Improving an antibody Fv against an HPt domain-containing protein

The target is an HPt domain-containing protein from Eggerthia catenaformis: MNKYEQHGINYQEAMNRFFQDEDLYVSFLKKFPNDPSYNELIHALNKHDFVHAFEAAHKLKGVTGNLSLKTLYSNVCILVEELRCQNNTDYDRLMKPITSSYLKIIDFIHTL

The starting heavy and light chains, each numbered sequentially, are: VH: QVQLVQSEAEVKKPGSSVKVSCKASGGSSRPIVVSWVRQAPGQGLEWMGGILFRNGTTNYAQKFQGRVTITADKSTSTAYMELSSLRSEDTAVYYCARYFIPKVISDGGLVYYWGQGTLVTVSS VL: DIQMTQSPSSLSASVGDRVTITCRASQSIRSDLNWYQQKPGKAPKLLIYAASRLQSGVPSRFSGSGSGTDFTLTISSLQPEDFATYYCQQNFDARMTFGQGTKVEIK

Computed backbone of the complex, before any changes:
């Protein structure tokens, strides 16, 4: 299992999208820490602004899908569906695995 | 602002080859991926293949494997598509399309900018 | 290769109508789907990316939905300038494939 798969990345999917060019993929991956979607999501949820939380979560889902961050993507998908349905749910509980997988992927990207 | 400019329309005889160019100008001078898509009269869009500028890696649709050659010149930011053994059914508008890479991925995703198209007519 | 199937191949509608076009992928492409509009003699214009994200400058009457294999483009209130052919295109891998197109004609 390569280092990407060990950190929750679908490596073959990424290579299929990025012309089998690992350096191209890494160049895009290195842009992820500067993407504002996670911080916007945190901020919106803290303000109980669920319209903006949905928008931010939906952006984060898109970015994590584009970069094949399968673990973070899966966790964000759950939150997006709860926000889409406007369910009265414990969003802090849903955010725990999102924040955990987010911080882990940020740390991994910094080793590259 | 990136602009893609393609070479002029061509009229070719069956059995010959055509080479269409696609030059990127303006904005970032680092093209990343160029794809070629054609459209026969009254028909849909058909992907032919693409090239990664960094290392020249190509990917071709199976239908065109063996007849299409896609190349790139990094110094001029120009991609080329050459189609050989032309037939009348190769008459089409040939488009190039370039991946646009936004500074912030969530703002635009991976989207394409399209050239104006090049009409290639194959007739006796 | 991933196959994209659009339905219908053509439709006629009046100004103000709600128009729905569907696209099915032969395998899951998650949300990696684009929608294009093409008018005669012009290059395709991107309308929707990532299945549901509206491209800058595109009117809000256009919307996209779906994930996995089934996707929908909706025009909530058809305008005269929306007379065009619409294509879905998978963006899941580098081997782009398009649906066969849907021609929208104004009655």

All structures and changes in binding here come from computation, not measurement.

Step 1. What happens with histidine in place of heavy Leu52 and tyrosine in place of heavy Arg54?

Result: The pair scores far below the parent sequence. In the parent, Leu52 rests against target Phe19 and Asp21, while Arg54 forms salt bridges to target Asp21 and Asp23. Losing a positive charge beside these acids could be costly, but the variant cannot be placed reliably on the target, so its contacts are unknown.

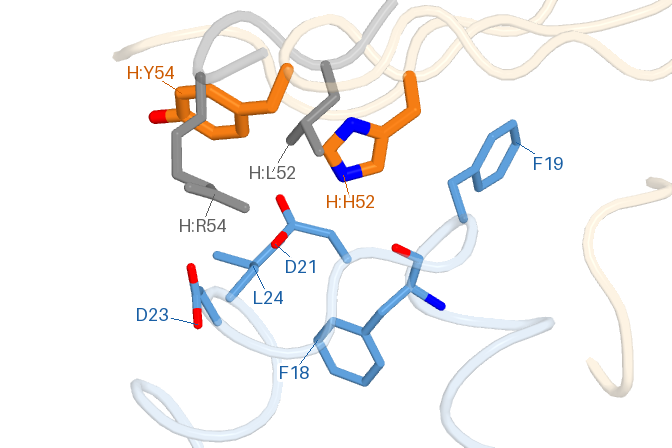
Heavy His52 and Tyr54 near target Phe19, Asp21 and Asp23, with old side chains gray, new ones orange and target residues blue. Here and below, any dashes link polar atoms that lie close in one sampled model; the text counts only contacts that most of the models share.

Step 2. How does the starting design fare with valine in place of heavy Ile51 and asparagine in place of light Arg53?

Result: It scores about level with the parent. Either residue at heavy 51 only grazes target Phe19. Arg53 lies against target His58 and Lys59, whereas Asn53 finds no lasting contact, suggesting that the arginine contributes little.

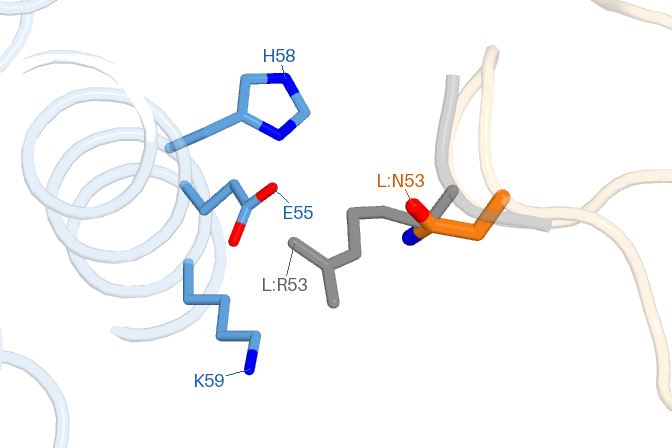
Asparagine in place of light Arg53, with target Glu55, His58 and Lys59.

Step 3. What about phenylalanine in place of heavy Val104 and serine in place of light Ala94?

Result: These substitutions are expected to help, and both enter the parent sequence. Val104 only brushes target Asp35 and Pro36; Phe104 makes a backbone hydrogen bond to target Asn66, and nearby heavy Pro102 now meets target Phe28. Ser94 keeps alanine's contact with target Phe19 and bonds to the target Asn16 backbone through its hydroxyl instead of its own backbone. The CDR-H3 loop may sit better, though either substitution could be responsible.

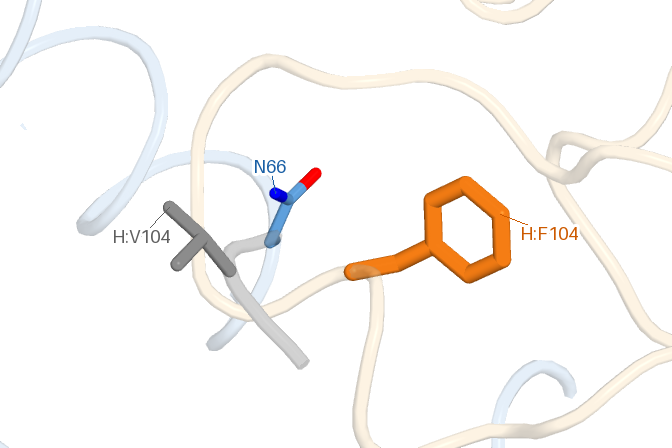
Phenylalanine in place of heavy Val104 near target Asn66, with the old binder overlaid on the new pose.

Step 4. What follows from histidine in place of light Asp32 and valine in place of light Phe92?

Result: The variant scores far below the parent. Asp32 forms a salt bridge with target Arg17, which the mostly neutral histidine scarcely reaches. Val92 retains the backbone hydrogen bond to Arg17 but loses the ring's packing against target Glu13 and Arg17. Both changes plausibly loosen the hold on this arginine.

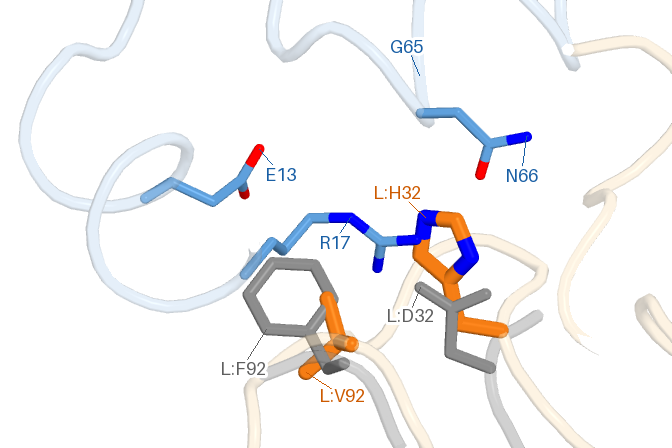
Light His32 and Val92, with target Glu13, Arg17, Gly65 and Asn66.

Step 5. What is the effect of methionine in place of heavy Val33 and tyrosine in place of heavy Leu52?

Result: Together they are expected to hurt badly. Both positions still touch target Phe19, and Tyr52 adds a hydrogen bond to target Asp21. However, the binder shifts: heavy Asn55 loses its bond to Asp21, and heavy Thr57 leaves Phe19. Larger side chains may crowd this site, which would also fit step 1, although Leu52 is never replaced alone.

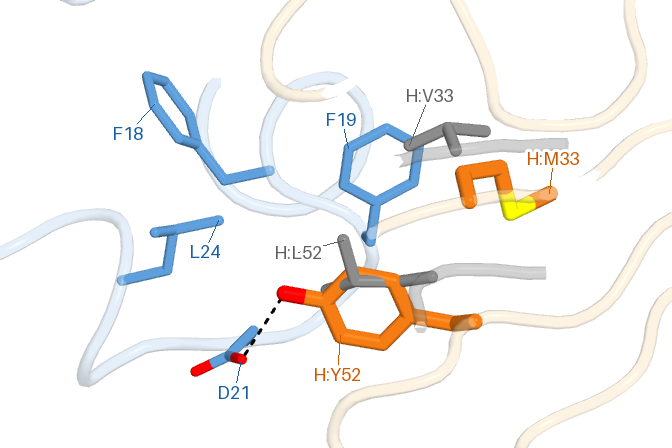
Heavy Met33 and Tyr52, with target Phe18, Phe19, Asp21 and Leu24.

Step 6. What does valine in place of heavy Lys103 do?

Result: This substitution scores far above the parent and is carried forward. The lysine has no stable partner on the target. Valine nestles against target Phe18, Phe28 and Leu67, and its backbone hydrogen-bonds to target Asn66. Its neighbours also engage, with heavy Phe104 reaching target Phe32 and Asp35, and heavy Ile105 reaching target Lys59. Burying a lysine's charge is costly, so a compact hydrophobic residue probably lets the loop settle into this nonpolar patch.

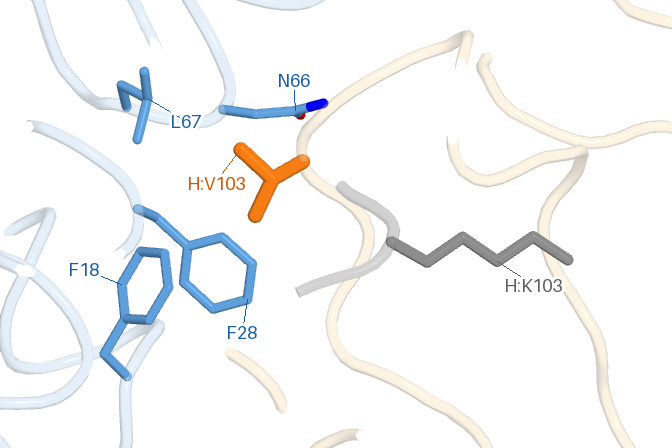
Valine in place of heavy Lys103 among target Phe18, Phe28, Asn66 and Leu67, with the old binder overlaid on the new pose.

Step 7. How does leucine in place of light Arg30 compare?

Result: Leucine scores below the parent. Arg30 forms a salt bridge with target Glu13, hydrogen-bonds to the target Gly65 backbone and lies against Gly65 and target Tyr73, although it is close to the like charge of target Arg17. Leucine keeps only the Tyr73 contact. A purely nonpolar side chain may suit these polar surroundings poorly.

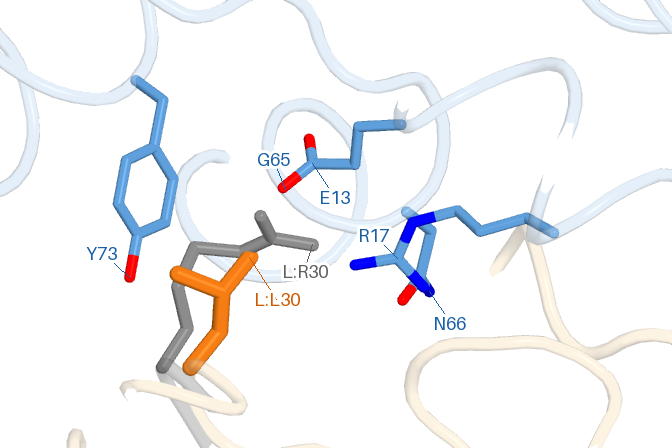
Leucine in place of light Arg30, with target Glu13, Arg17, Gly65 and Tyr73.

Step 8. And tyrosine in place of heavy Asn55?

Result: The substitution is expected to hurt. In the current parent, Asn55 hydrogen-bonds to the backbone of target Phe19. Tyrosine loses this bond and merely skims target Leu24, while heavy Arg54 loses its salt bridge to target Asp21. The small amide may help hold the CDR-H2 loop in position.

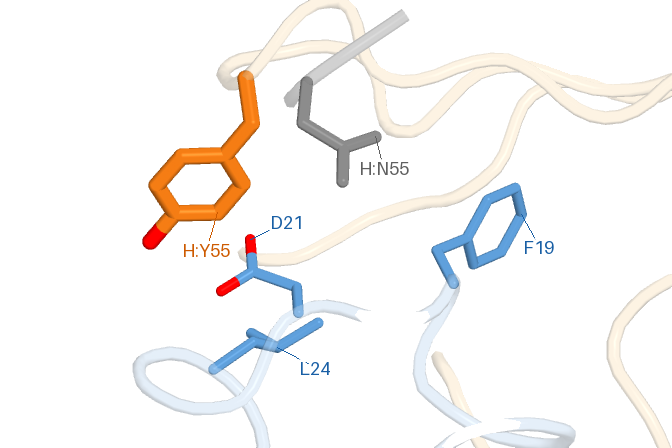
Tyrosine in place of heavy Asn55, with target Phe19, Asp21 and Leu24.

Step 9. What comes of valine in place of heavy Ile51, this time with histidine in place of light Arg30?

Result: No clear change in binding is predicted, and the parent stays. Val51 again remains at the fringe of target Phe19. His30, like leucine, keeps only target Tyr73, so these contacts do not explain why the outcomes differ. Histidine's polarity may be better tolerated, and the salt bridge to target Glu13 appears dispensable.

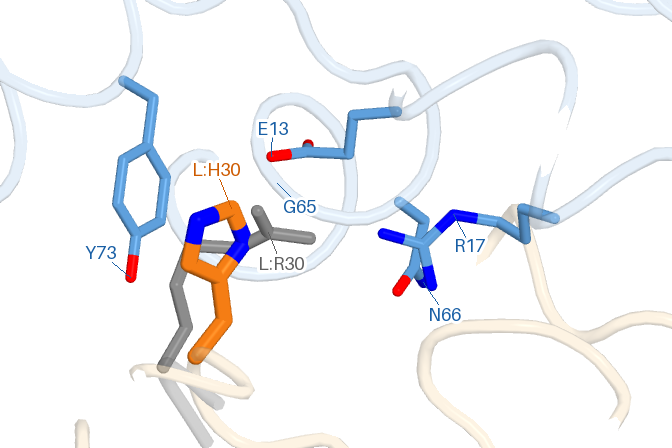
Histidine in place of light Arg30, with target Glu13, Arg17, Gly65 and Tyr73.

Step 10. What happens with aspartate in place of heavy Asn55 and proline in place of heavy Ile101?

Result: The combination scores far below the parent. Asp55 gives up the bond to the target Phe19 backbone and brings a negative charge close to target Asp21. Ile101 sits against target Arg17 and Phe18, but proline only brushes Arg17 and also restricts the loop's backbone. Repulsion, lost packing or both could account for the drop.

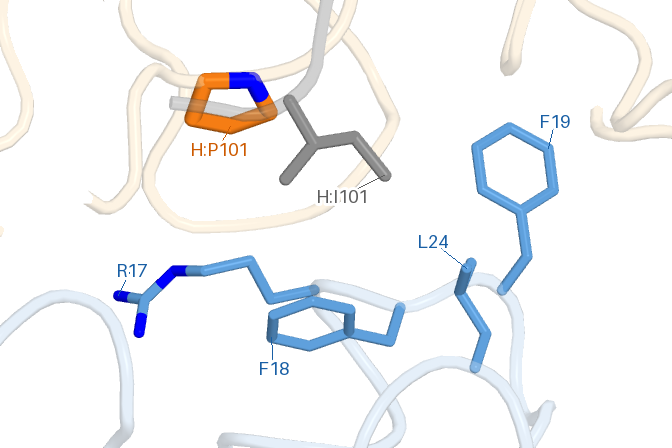
Proline in place of heavy Ile101, with target Arg17, Phe18, Phe19 and Leu24.

Step 11. How do lysine in place of light Arg30 and tyrosine in place of light Arg53 fare?

Result: The pair scores above the parent and is adopted. Lys30 preserves arginine's contacts with target Glu13, Gly65 and Tyr73, without the close approach to positively charged target Arg17. Tyr53 keeps a hydrogen bond to target His58 and adds packing against it. Heavy Pro102 also gains a backbone hydrogen bond to Arg17. Less repulsion and better packing are both plausible causes, and this step cannot separate them.

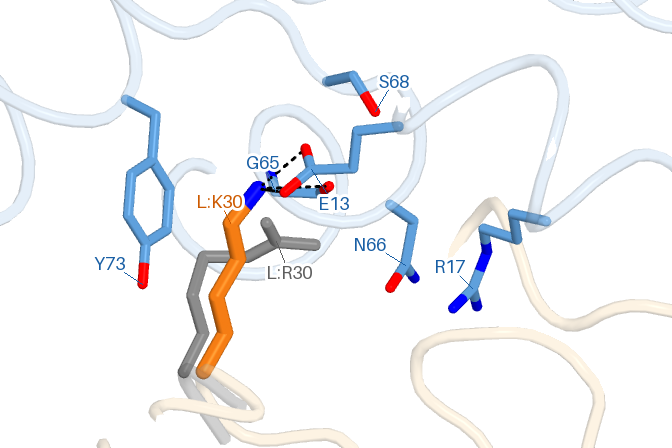
Lysine in place of light Arg30, with target Glu13, Arg17, Gly65 and Tyr73.

Step 12. What about aspartate in place of light Ser31 and threonine in place of light Asp93?

Result: A large loss in binding is expected. Ser31 hardly reaches target Lys61, whereas Asp31 forms a salt bridge with it. Thr93 loses aspartate's faint contact with target Asn16 and Arg17. Elsewhere, the hydrogen bonds from light Lys30 to target Gly65 and from heavy Pro102 to Arg17 disappear. The new salt bridge seemingly fails to make up for disturbing the existing network.

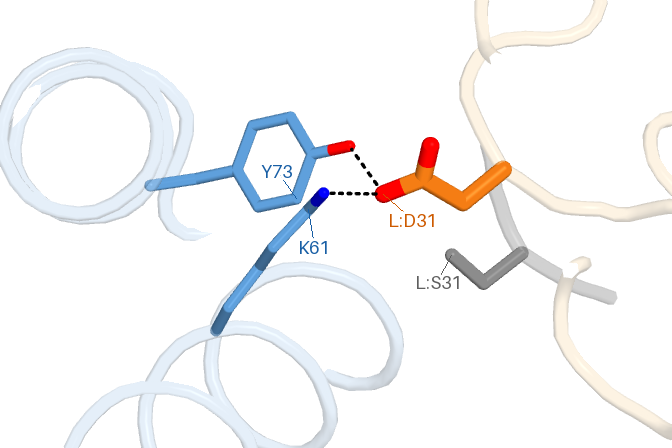
Aspartate in place of light Ser31, with target Lys61 and Tyr73.

Step 13. What does methionine in place of heavy Phe104 do?

Result: Methionine scores far below the parent. By now, the Phe104 ring lies against target Phe28, Lys31, Phe32, Asp35 and Val63. Methionine only grazes target Lys31, Asn34 and Asp35, and the binder shifts, with heavy Asn55 and Thr57 losing their hold on target Phe19. Since valine also made little contact here, the site seems to call for a broad, rigid ring beyond simple hydrophobicity.

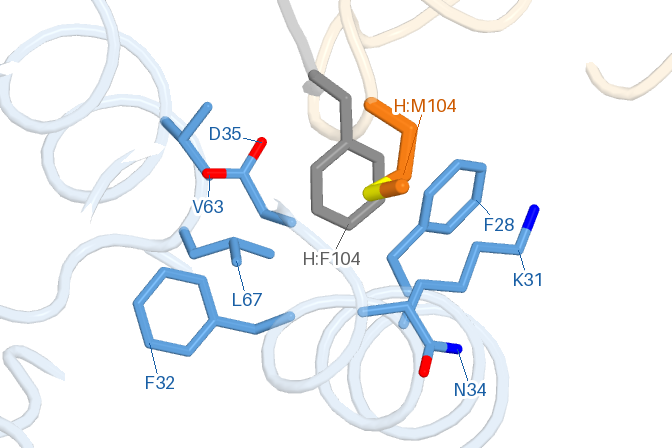
Methionine in place of heavy Phe104, with target Phe28, Lys31, Phe32, Asp35 and Val63.

Step 14. What is the effect of tyrosine in place of light Ser52?

Result: It is expected neither to help nor to hurt appreciably, so the parent is retained. Serine scarcely meets target His58, while tyrosine rests against it. With light Tyr53 already engaging that histidine, another ring may have little to add.

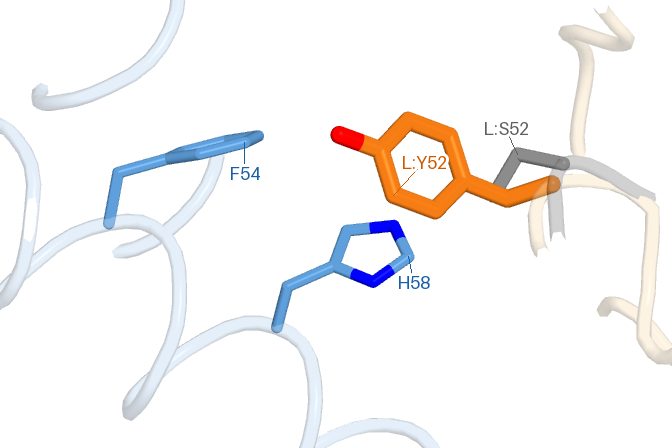
Tyrosine in place of light Ser52, with target Phe54 and His58.

The best design is the one from step 11, carrying heavy Val103 and Phe104 with light Lys30, Tyr53 and Ser94. It scores far above the start, and its interface is modelled with confidence. Its sequence is: VH: QVQLVQSEAEVKKPGSSVKVSCKASGGSSRPIVVSWVRQAPGQGLEWMGGILFRNGTTNYAQKFQGRVTITADKSTSTAYMELSSLRSEDTAVYYCARYFIPVFISDGGLVYYWGQGTLVTVSS VL: DIQMTQSPSSLSASVGDRVTITCRASQSIKSDLNWYQQKPGKAPKLLIYAASYLQSGVPSRFSGSGSGTDFTLTISSLQPEDFATYYCQQNFDSRMTFGQGTKVEIK

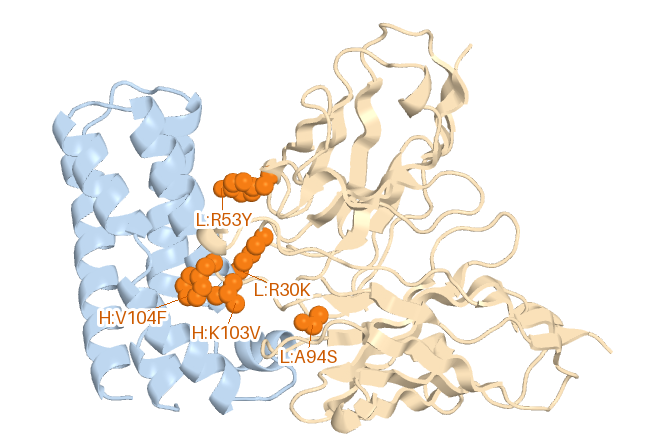
The final complex, with the target pale blue, the binder pale orange and side chains that differ from the start as orange spheres.

The predictions favor a hydrophobic CDR-H3 tip above all: a compact nonpolar residue at heavy 103 against target Phe18, Phe28 and Leu67, and an aromatic ring at heavy 104 against target Phe28, Phe32 and Val63. Around target Phe19 and Asp21, they favor the small amide of heavy Asn55. Paired substitutions also support keeping modest aliphatic side chains at heavy 33, 52 and 101, and the positive charge of heavy Arg54.

On the light chain, the preferred arrangement has Asp32 and Phe92 holding target Arg17, Ser94 beside it, Lys30 facing target Glu13, and Tyr53 against target His58, though each was tested only in a pair. The predictions disfavor lysine at heavy 103, methionine at heavy 104, leucine at light 30, extra bulk around target Phe19, negative charge beside target Asp21, and new contacts that come at the expense of established ones.